# Reading a Minibinder Interface on a PilZ Domain

The surface this binder covers is a patch of β-strands and neighbouring loops on a PilZ domain-containing protein from Oceanospirillales. It offers aromatic and small nonpolar side chains, along with a loop rich in glutamate. A 65-residue minibinder meets it with two helices and the loop between them. All structures and binding effects discussed here are predicted by computation; none is measured in a laboratory.

Target sequence: MGAKKDQGVNPNRRMKERLPIPDLSIRVRQRSIFSLASDWRAAAGVDFNRYGLALQCNMPYKKGNRLYLSFRGPYISLDNVAAQVVSCERSGEGFRVGAVFLYWQEEEQYDVSFDNSLSRIERIYHDQYYSKASA

Starting binder: MSKEELEKKKELYEIRKKQLDDMEEFLDKYAENPDYSPFSPEFQEVIRKTFEKFKKRLEKLEKEI

Predicted complex (target, then binder):
């Protein structure tokens, strides 16, 4: 058995800049009384869990702004997920935006269907970006 | 409080307890592996504060049932 001590994965498994998942499409719209349904914009997911996400966007969103998100991918069709921006900073030619989903922040509105769908998306990111102890 | 209201509170309690158990597992995962999280400190703090808020609310709900 030629298995040497494996640090789990090589040192670059903790990539600081992550690529979008090719099969997952994310659209973003800022909540506003002046917004139109056609104001959806593409964004790339940097990382994701069922409570929120990090996005690479081509425009800024201010802390406190409310967003609606839509996700499309294999066996994924999830629309109008509400989130609130908690951070936004320049990143490359765009902005790195952190947002927290609202569905779990209101006890009376916690939605198992959202949780299940978002957990599936979380698994996709986990399989790509998080190391397995034995890998 | 009516009997119907009590039964609804018991159902809410079970739902919230499961949600809190899941959130605690998430928080523990990221506490064990801070280098693996690309999320901002602000993001993680929002989750922690919300967890503590719901935990307090669950403890109060438990006393009502």
């Amino acid at each position: 058995m030629g298995a040497k001590k494996d640090q789990g994965v090589n040192p670059n498994r903790r990539m600081k800049e992550r690529l979008p998942i090719p099969d997952l499409s994310i659209r973003v719209r800022q909540r506003s009384i002046f917004s139109l349904a056609s104001d959806w914009r593409a964004a790339a997911g940097v990382d994701f869990n069922r409570y929120g996400l990090a996005l690479q966007c081509n425009m800024p969103y201010k802390k406190g702004n409310r967003l609606y998100l839509s996700f499309r991918g294999p066996y994924i069709s999830l629309d109008n997920v509400a989130a609130q921006v908690v951070s936004c900073e320049r990143s490359g030619e765009g902005f790195r935006v952190g947002a927290v989903f609202l569905y779990w922040q209101e006890e009376e509105q916690y939605d198992v269907s959202f949780d299940n769908s978002l957990s599936r998306i979380e698994r996709i990111y986990h399989d790509q970006y998080y190391s397995k102890a034995s890998a | 409080m009516s009997k119907e209201e009590l039964e609804k509170k018991k159902e809410l309690y079970e739902i919230r307890k499961k949600q809190l158990d899941d959130m605690e597992e998430f928080l523990d995962k990221y506490a064990e592996n801070p280098d693996y999280s690309p999320f901002s400190p602000e993001f993680q703090e929002v989750i922690r504060k919300t967890f503590e808020k719901f935990k307090k609310r669950l403890e109060k709900l438990e006393k009502e049932i």

At the outset, the binder's first helix runs past target Y51, W104 and Y110. Its loop reaches the target strand around D47, and its second helix covers target V100 and W104 and extends to E107.

## 1. V46→A/T50→V

Is predicted binding to the target lower or higher after V46→A/T50→V? Lower. In the starting binder, V46 rests against target V100, and T50 against target W104 and Q105. Alanine offers less nonpolar surface, while valine replaces threonine's hydroxyl with a methyl group. Either could matter, but the variant cannot be placed reliably on the target. We keep the starting design.

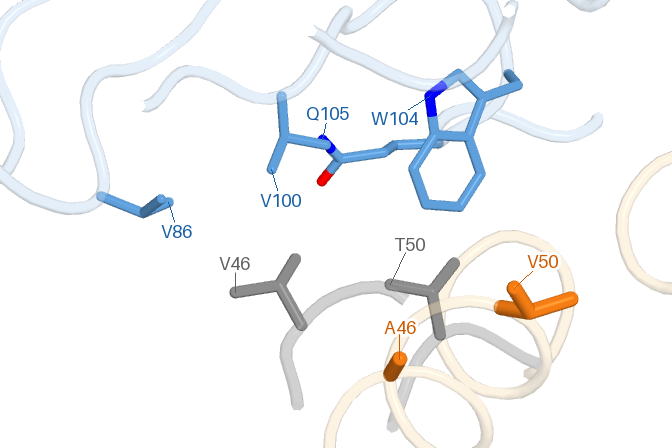
V46→A/T50→V is overlaid on the earlier pose, with old side chains gray, new ones orange, and target V86, V100, W104 and Q105 blue. In every panel, a dashed line is a polar contact in that particular model; only those that persist from model to model count as bonds in the text.

## 2. R16→H/R57→K

Is modelled binding diminished in the R16→H/R57→K variant? Yes, diminished. Both binder arginines engage target E107, R16 by a hydrogen bond to its backbone and R57 by a salt bridge. Histidine is shorter and mostly neutral, and lysine keeps the charge with fewer ways to hydrogen bond. The hold on E107 may loosen, though the new pose is too uncertain to say. Both arginines stay.

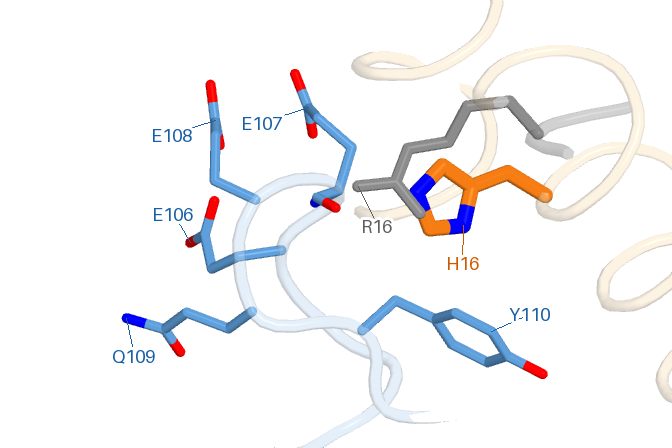
R16→H is shown beside the target stretch from E106 to Y110.

## 3. Q19→L/I47→K

Is Q19→L/I47→K a predicted improvement over the best design so far? No, it is a step backward. Binder Q19 lies against target Y110, and binder I47 against target Y51 and W104. No dependable pose emerges for the variant, but lysine plausibly pays to shed water in an aromatic site. The leucine may contribute too, and neither mutation is kept.

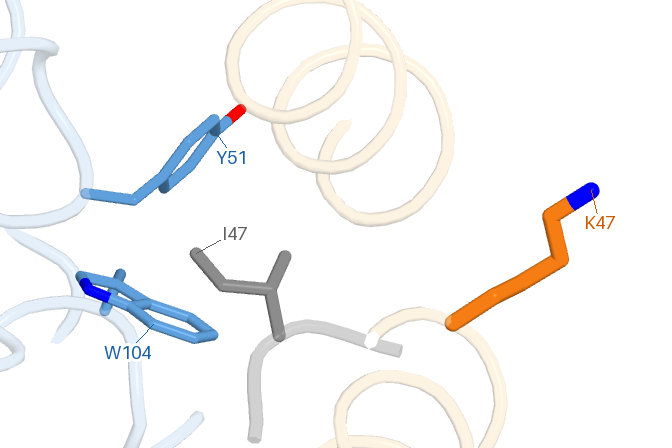
I47→K is overlaid on the earlier pose near target Y51 and W104.

## 4. R16→G/I47→V

How does R16→G/I47→V affect the computed favourability of binding? It goes down. Glycine removes the side chain that reaches target E107 and tends to destabilize a helix. Valine trims a carbon from the side chain touching target Y51 and W104. Both are plausible costs, though the variant's placement is unresolved. The starting design stands.

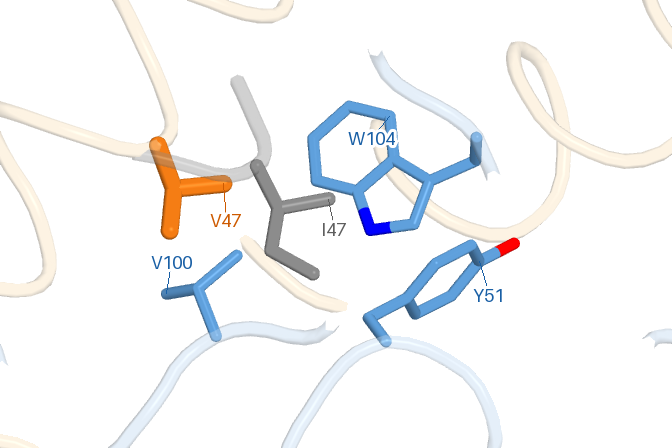
I47→V appears with target Y51, V100 and W104.

## 5. P38→A/T50→I

Does P38→A/T50→I leave the predicted affinity intact? No, it drops. Binder P38 meets target R18 and D47, and alanine frees a backbone that proline restrains. Isoleucine puts a larger, wholly nonpolar group where binder T50 meets target W104 and Q105. Without a trustworthy pose, contacts cannot explain the drop. We discard the pair.

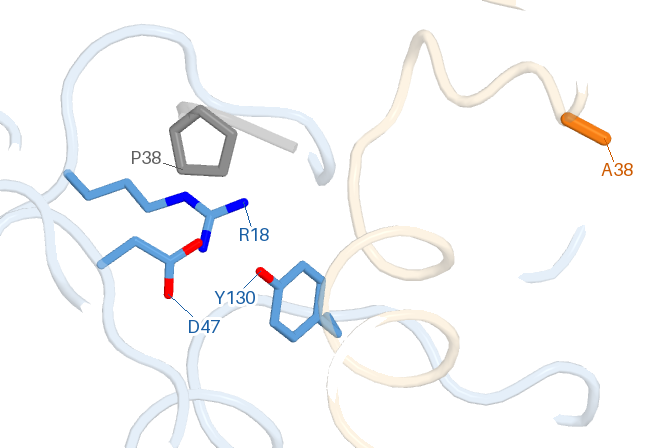
P38→A is overlaid on the earlier pose beside target R18, D47 and Y130.

## 6. Q19→M/M23→L

Is binding expected to be lower or higher after Q19→M/M23→L? Lower. Binder M23 lies against target Y51 and W104, with a backbone hydrogen bond to Y51. Leucine is branched and less adaptable, while methionine at position 19 removes a polar amide beside target Y110. The variant has no reliable placement, so the cause remains open and the starting design stays.

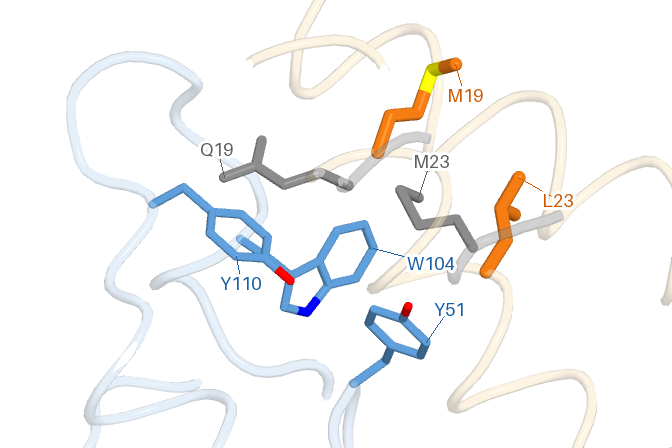
Q19→M/M23→L is overlaid on the earlier pose with target Y51, W104 and Y110.

## 7. F39→V/T50→S

Is predicted binding diminished in the F39→V/T50→S variant? Yes, it is. Binder F39 spans target D47, F48, N49 and L53, a reach valine probably cannot match. Serine also removes a methyl group beside target W104 and Q105. Lost packing is a reasonable guess, although the new pose is uncertain. Neither mutation goes forward.

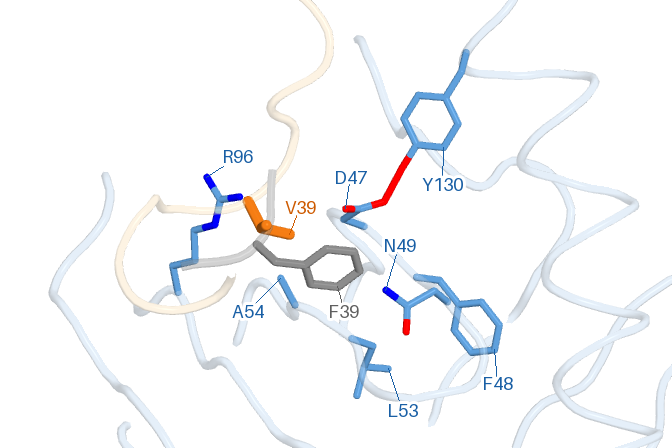
F39→V is shown with target residues including D47, F48, N49 and L53.

## 8. Q19→R/S40→P

Does Q19→R/S40→P improve on the best design so far in modelled binding? Yes, by a large margin. Binder R19 lies against target Y110, as glutamine does, and arginine can interact favourably with an aromatic ring. Binder P40 trades serine's hydrogen bond to target S87 for packing against it, and may stiffen the loop.

Elsewhere, binder D22 gains a salt bridge to target R50, binder F39 exchanges target N49 for G52, and binder P38 leaves target R18. We cannot divide the credit between the mutations. Both carry forward in the new best design so far.

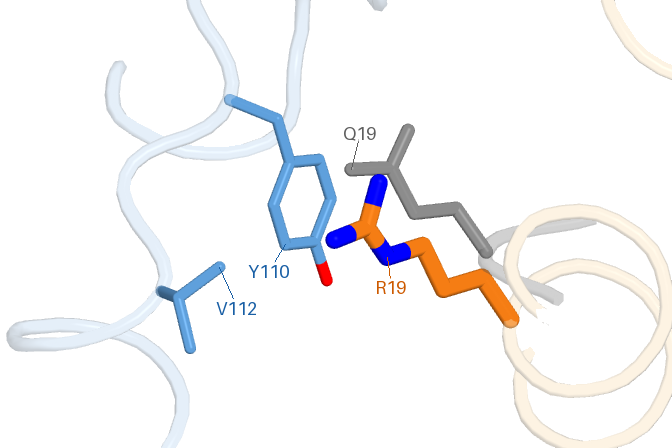
Q19→R appears beside target Y110 and V112.

## 9. M23→L/V46→F

How does M23→L/V46→F affect the predicted favourability of binding? It is essentially unaffected. Binder F46 keeps target V100 and also reaches V86, W104 and Q105. Binder L23 still touches target Y51 and W104 but lacks the backbone hydrogen bond, and binder I47 loses touch with Y51. Gains and losses may cancel, so wider contact need not mean a better design. The pair is not adopted.

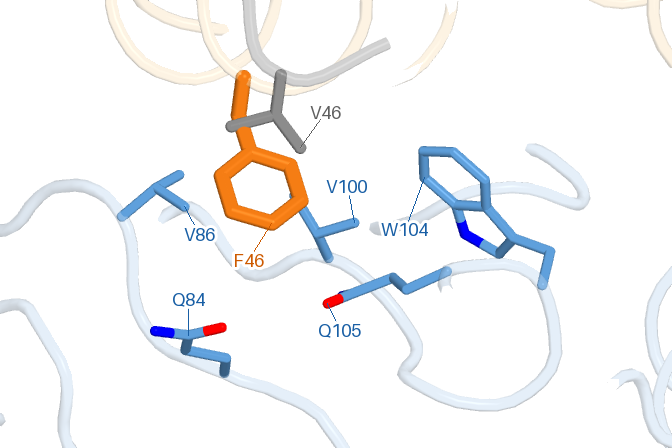
V46→F is shown among target Q84, V86, V100, W104 and Q105.

## 10. F26→Y/F43→Q

Does F26→Y/F43→Q leave the computed affinity intact? Yes, it is about the same. Binder Y26 stays against target Y51 and hydrogen bonds to target N49. Binder Q43 gives up the ring's contacts with target Y51 and G52 but hydrogen bonds to the target backbone at L53 and A99. Polar groups seem acceptable here when they find partners. With no clear gain, we keep both phenylalanines.

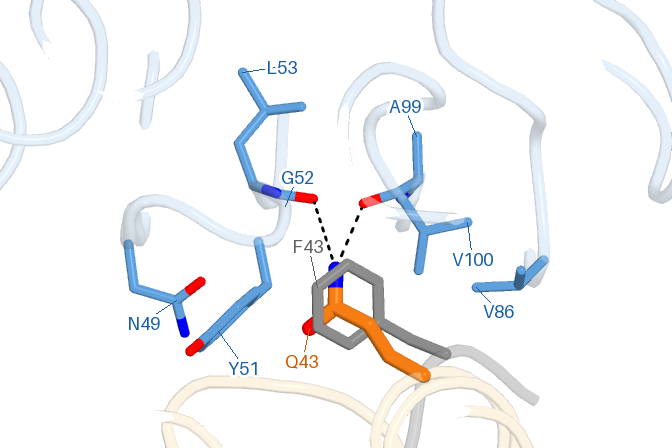
F43→Q appears with target residues including Y51, L53, A99 and V100.

## 11. R16→G/D35→A

Is predicted binding lower or higher after R16→G/D35→A? Much lower. In the best design so far, binder R16 forms a salt bridge with target E107, whereas binder D35 only grazes target M15. The variant cannot be positioned with confidence. Losing the arginine is the likelier cause, echoing step 4, though neither step isolates it. We reject the pair.

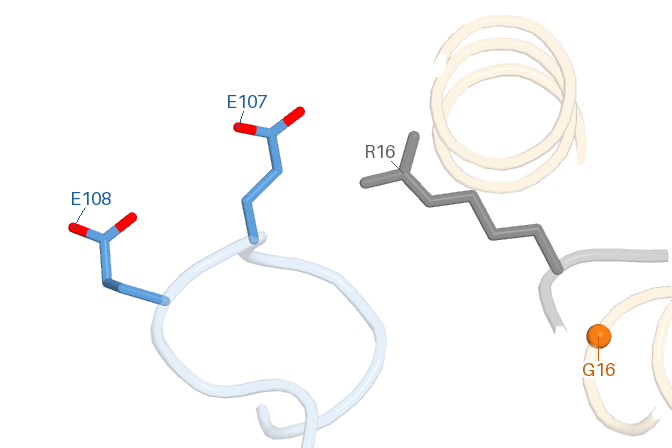
R16→G is shown near target E107 and E108.

## 12. R19→H/K53→R

Is modelled binding diminished in the R19→H/K53→R variant? Yes, sharply. Binder H19 touches target Y51 and W104 as well as Y110, but probably carries no charge. Binder R53 hydrogen bonds to the backbone of target Q105, replacing lysine's salt bridge to target E106. The added contacts may fail to repay weaker attraction to the acidic loop. R19 and K53 remain.

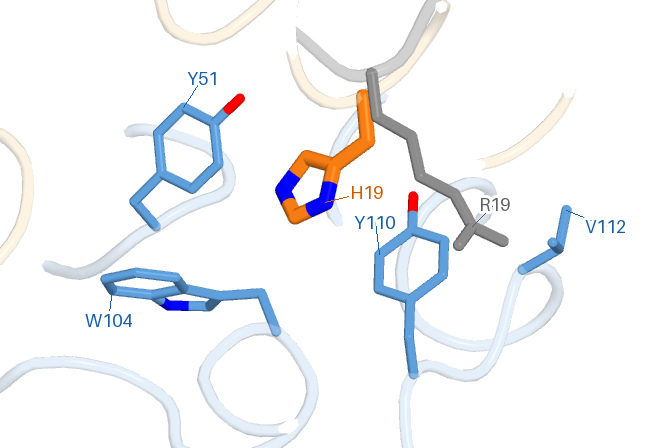
R19→H appears among target Y51, W104, Y110 and V112.

## 13. P38→G/R57→F

Is P38→G/R57→F a predicted improvement over the best design so far? No, it is a setback. Binder F57 still touches target E107 but cannot form arginine's salt bridge. Binder G38 only brushes target R18, D47, A54 and R96, where proline rests against D47. The missing charge pair is a plausible cost, though the glycine's effect cannot be separated here. The variant is set aside.

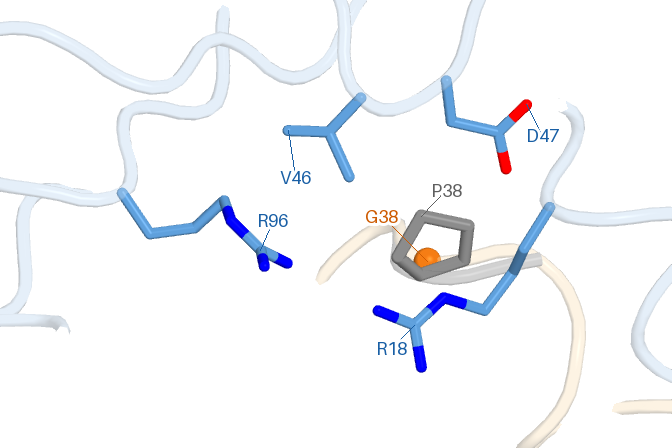
P38→G is shown with the target's R18, V46, D47 and R96.

## 14. R16→V/K29→E

What does R16→V/K29→E do to the computed favourability of binding? It goes down steeply. Binder V16 makes no lasting contact, so the salt bridge to target E107 disappears. Binder position 29 has no persistent partner before or after, although reversing its charge could disfavour an acidic surface. A new salt bridge from binder E42 to target K63 evidently does not compensate. We keep neither mutation.

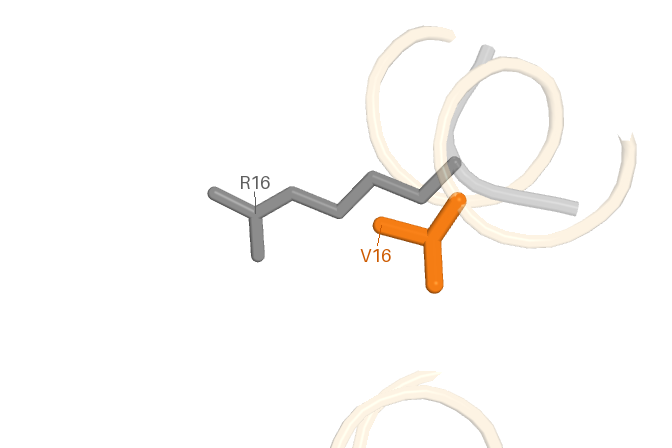
R16→V is shown with the old binder overlaid on the new pose and no target residue near enough to draw.

## 15. M23→L/P38→G

Does M23→L/P38→G leave the predicted affinity as it is? No, it actually increases. Binder L23 retains contact with target Y51 and W104 without the backbone hydrogen bond, and binder G38 only skims target D47, A54 and R96. The added packing lies elsewhere: binder D22 against target R50, binder F39 against target N49, and binder E42 against target V86. Perhaps the pair lets neighbouring residues settle more closely.

Each mutation also appears in a losing pair, in steps 6 and 13, so one paired result is a poor verdict on either member. Both now join the best design so far.

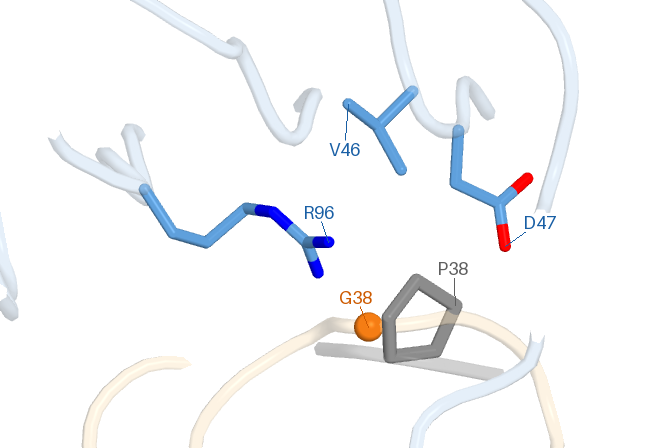
P38→G appears beside the target's V46, D47 and R96.

## 16. F26→L/I47→F

Is binding expected to be lower or higher after F26→L/I47→F? Lower. Binder L26 keeps target Y51 but loses N49, while binder F47 meets target Y51 and W104 just as isoleucine does. The packing gained in step 15 disappears, although new contacts form, including a salt bridge from binder R57 to target E108. Moving bulk between the helices may disturb the fit. We leave this pair behind.

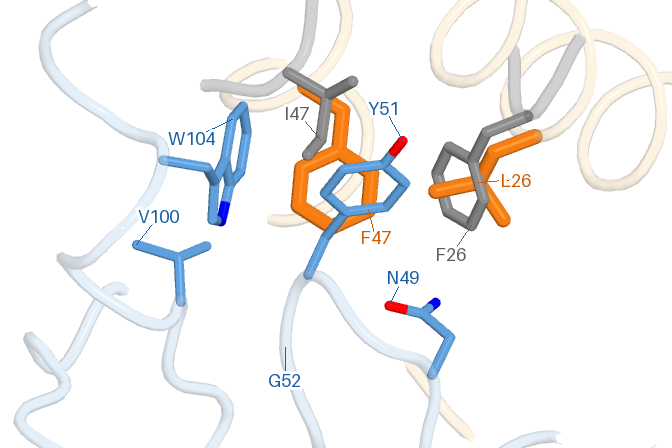
F26→L/I47→F is shown with target N49, Y51, G52, V100 and W104.

## 17. F39→V/F43→Y

Is predicted binding diminished in the F39→V/F43→Y variant? Yes, diminished. Binder F39 covers target D47 to N49 and G52 to A54, whereas valine scarcely reaches N49. Binder Y43 adds hydrogen bonds to target N49 and the backbone of G52 and L53, but binder P40 loses target S87. As in step 7, the missing ring at position 39 is the natural suspect. The pair is not kept.

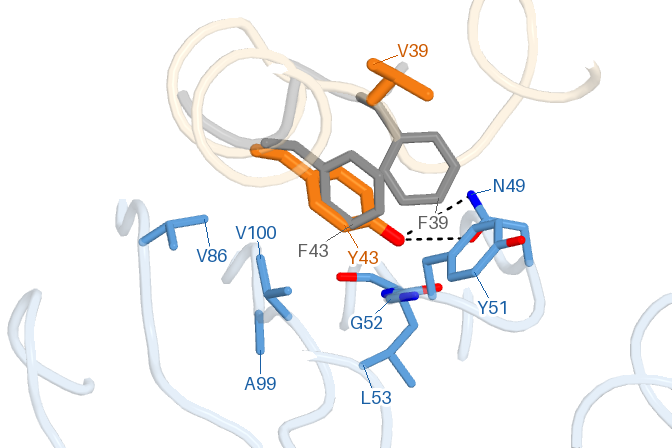
F39→V/F43→Y appears with target residues including N49, Y51, G52 and L53.

## What does this target want from a binder?

The best design overall comes from step 15. It carries Q19→R/M23→L/P38→G/S40→P, has a confidently modelled interface, and is predicted to bind far better than the starting design.

Final binder: MSKEELEKKKELYEIRKKRLDDLEEFLDKYAENPDYSGFPPEFQEVIRKTFEKFKKRLEKLEKEI

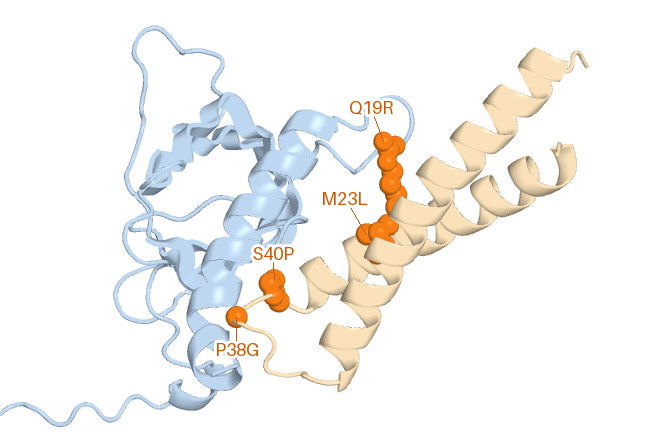
The final complex shows the target in pale blue, the binder in pale orange, and side chains that differ from the start as orange spheres.

The predictions favor positive side chains facing the target's acidic loop: binder R16, K53 and R57 form salt bridges with target E106 or E107. They also favor binder R19 against target Y110, in a pose where binder D22 pairs with target R50.

Across the middle, they favor well-fitted nonpolar groups. Binder L23, F26, F43, V46 and I47, together with T50, cover target Y51, V100 and W104. In the binder loop, the preferred arrangement is a broad aromatic ring at position 39, flanked by glycine and proline. Polar groups at binder positions 26 and 43 appear tolerable when they find hydrogen bonds.

Because every mutation comes paired with another, advice about single positions remains an inference. With that caution, the predictions argue against replacing binder R16 or R57, shrinking F39, changing the size or charge of I47, substituting T50, or trading a salt bridge to the acidic loop for extra contact elsewhere.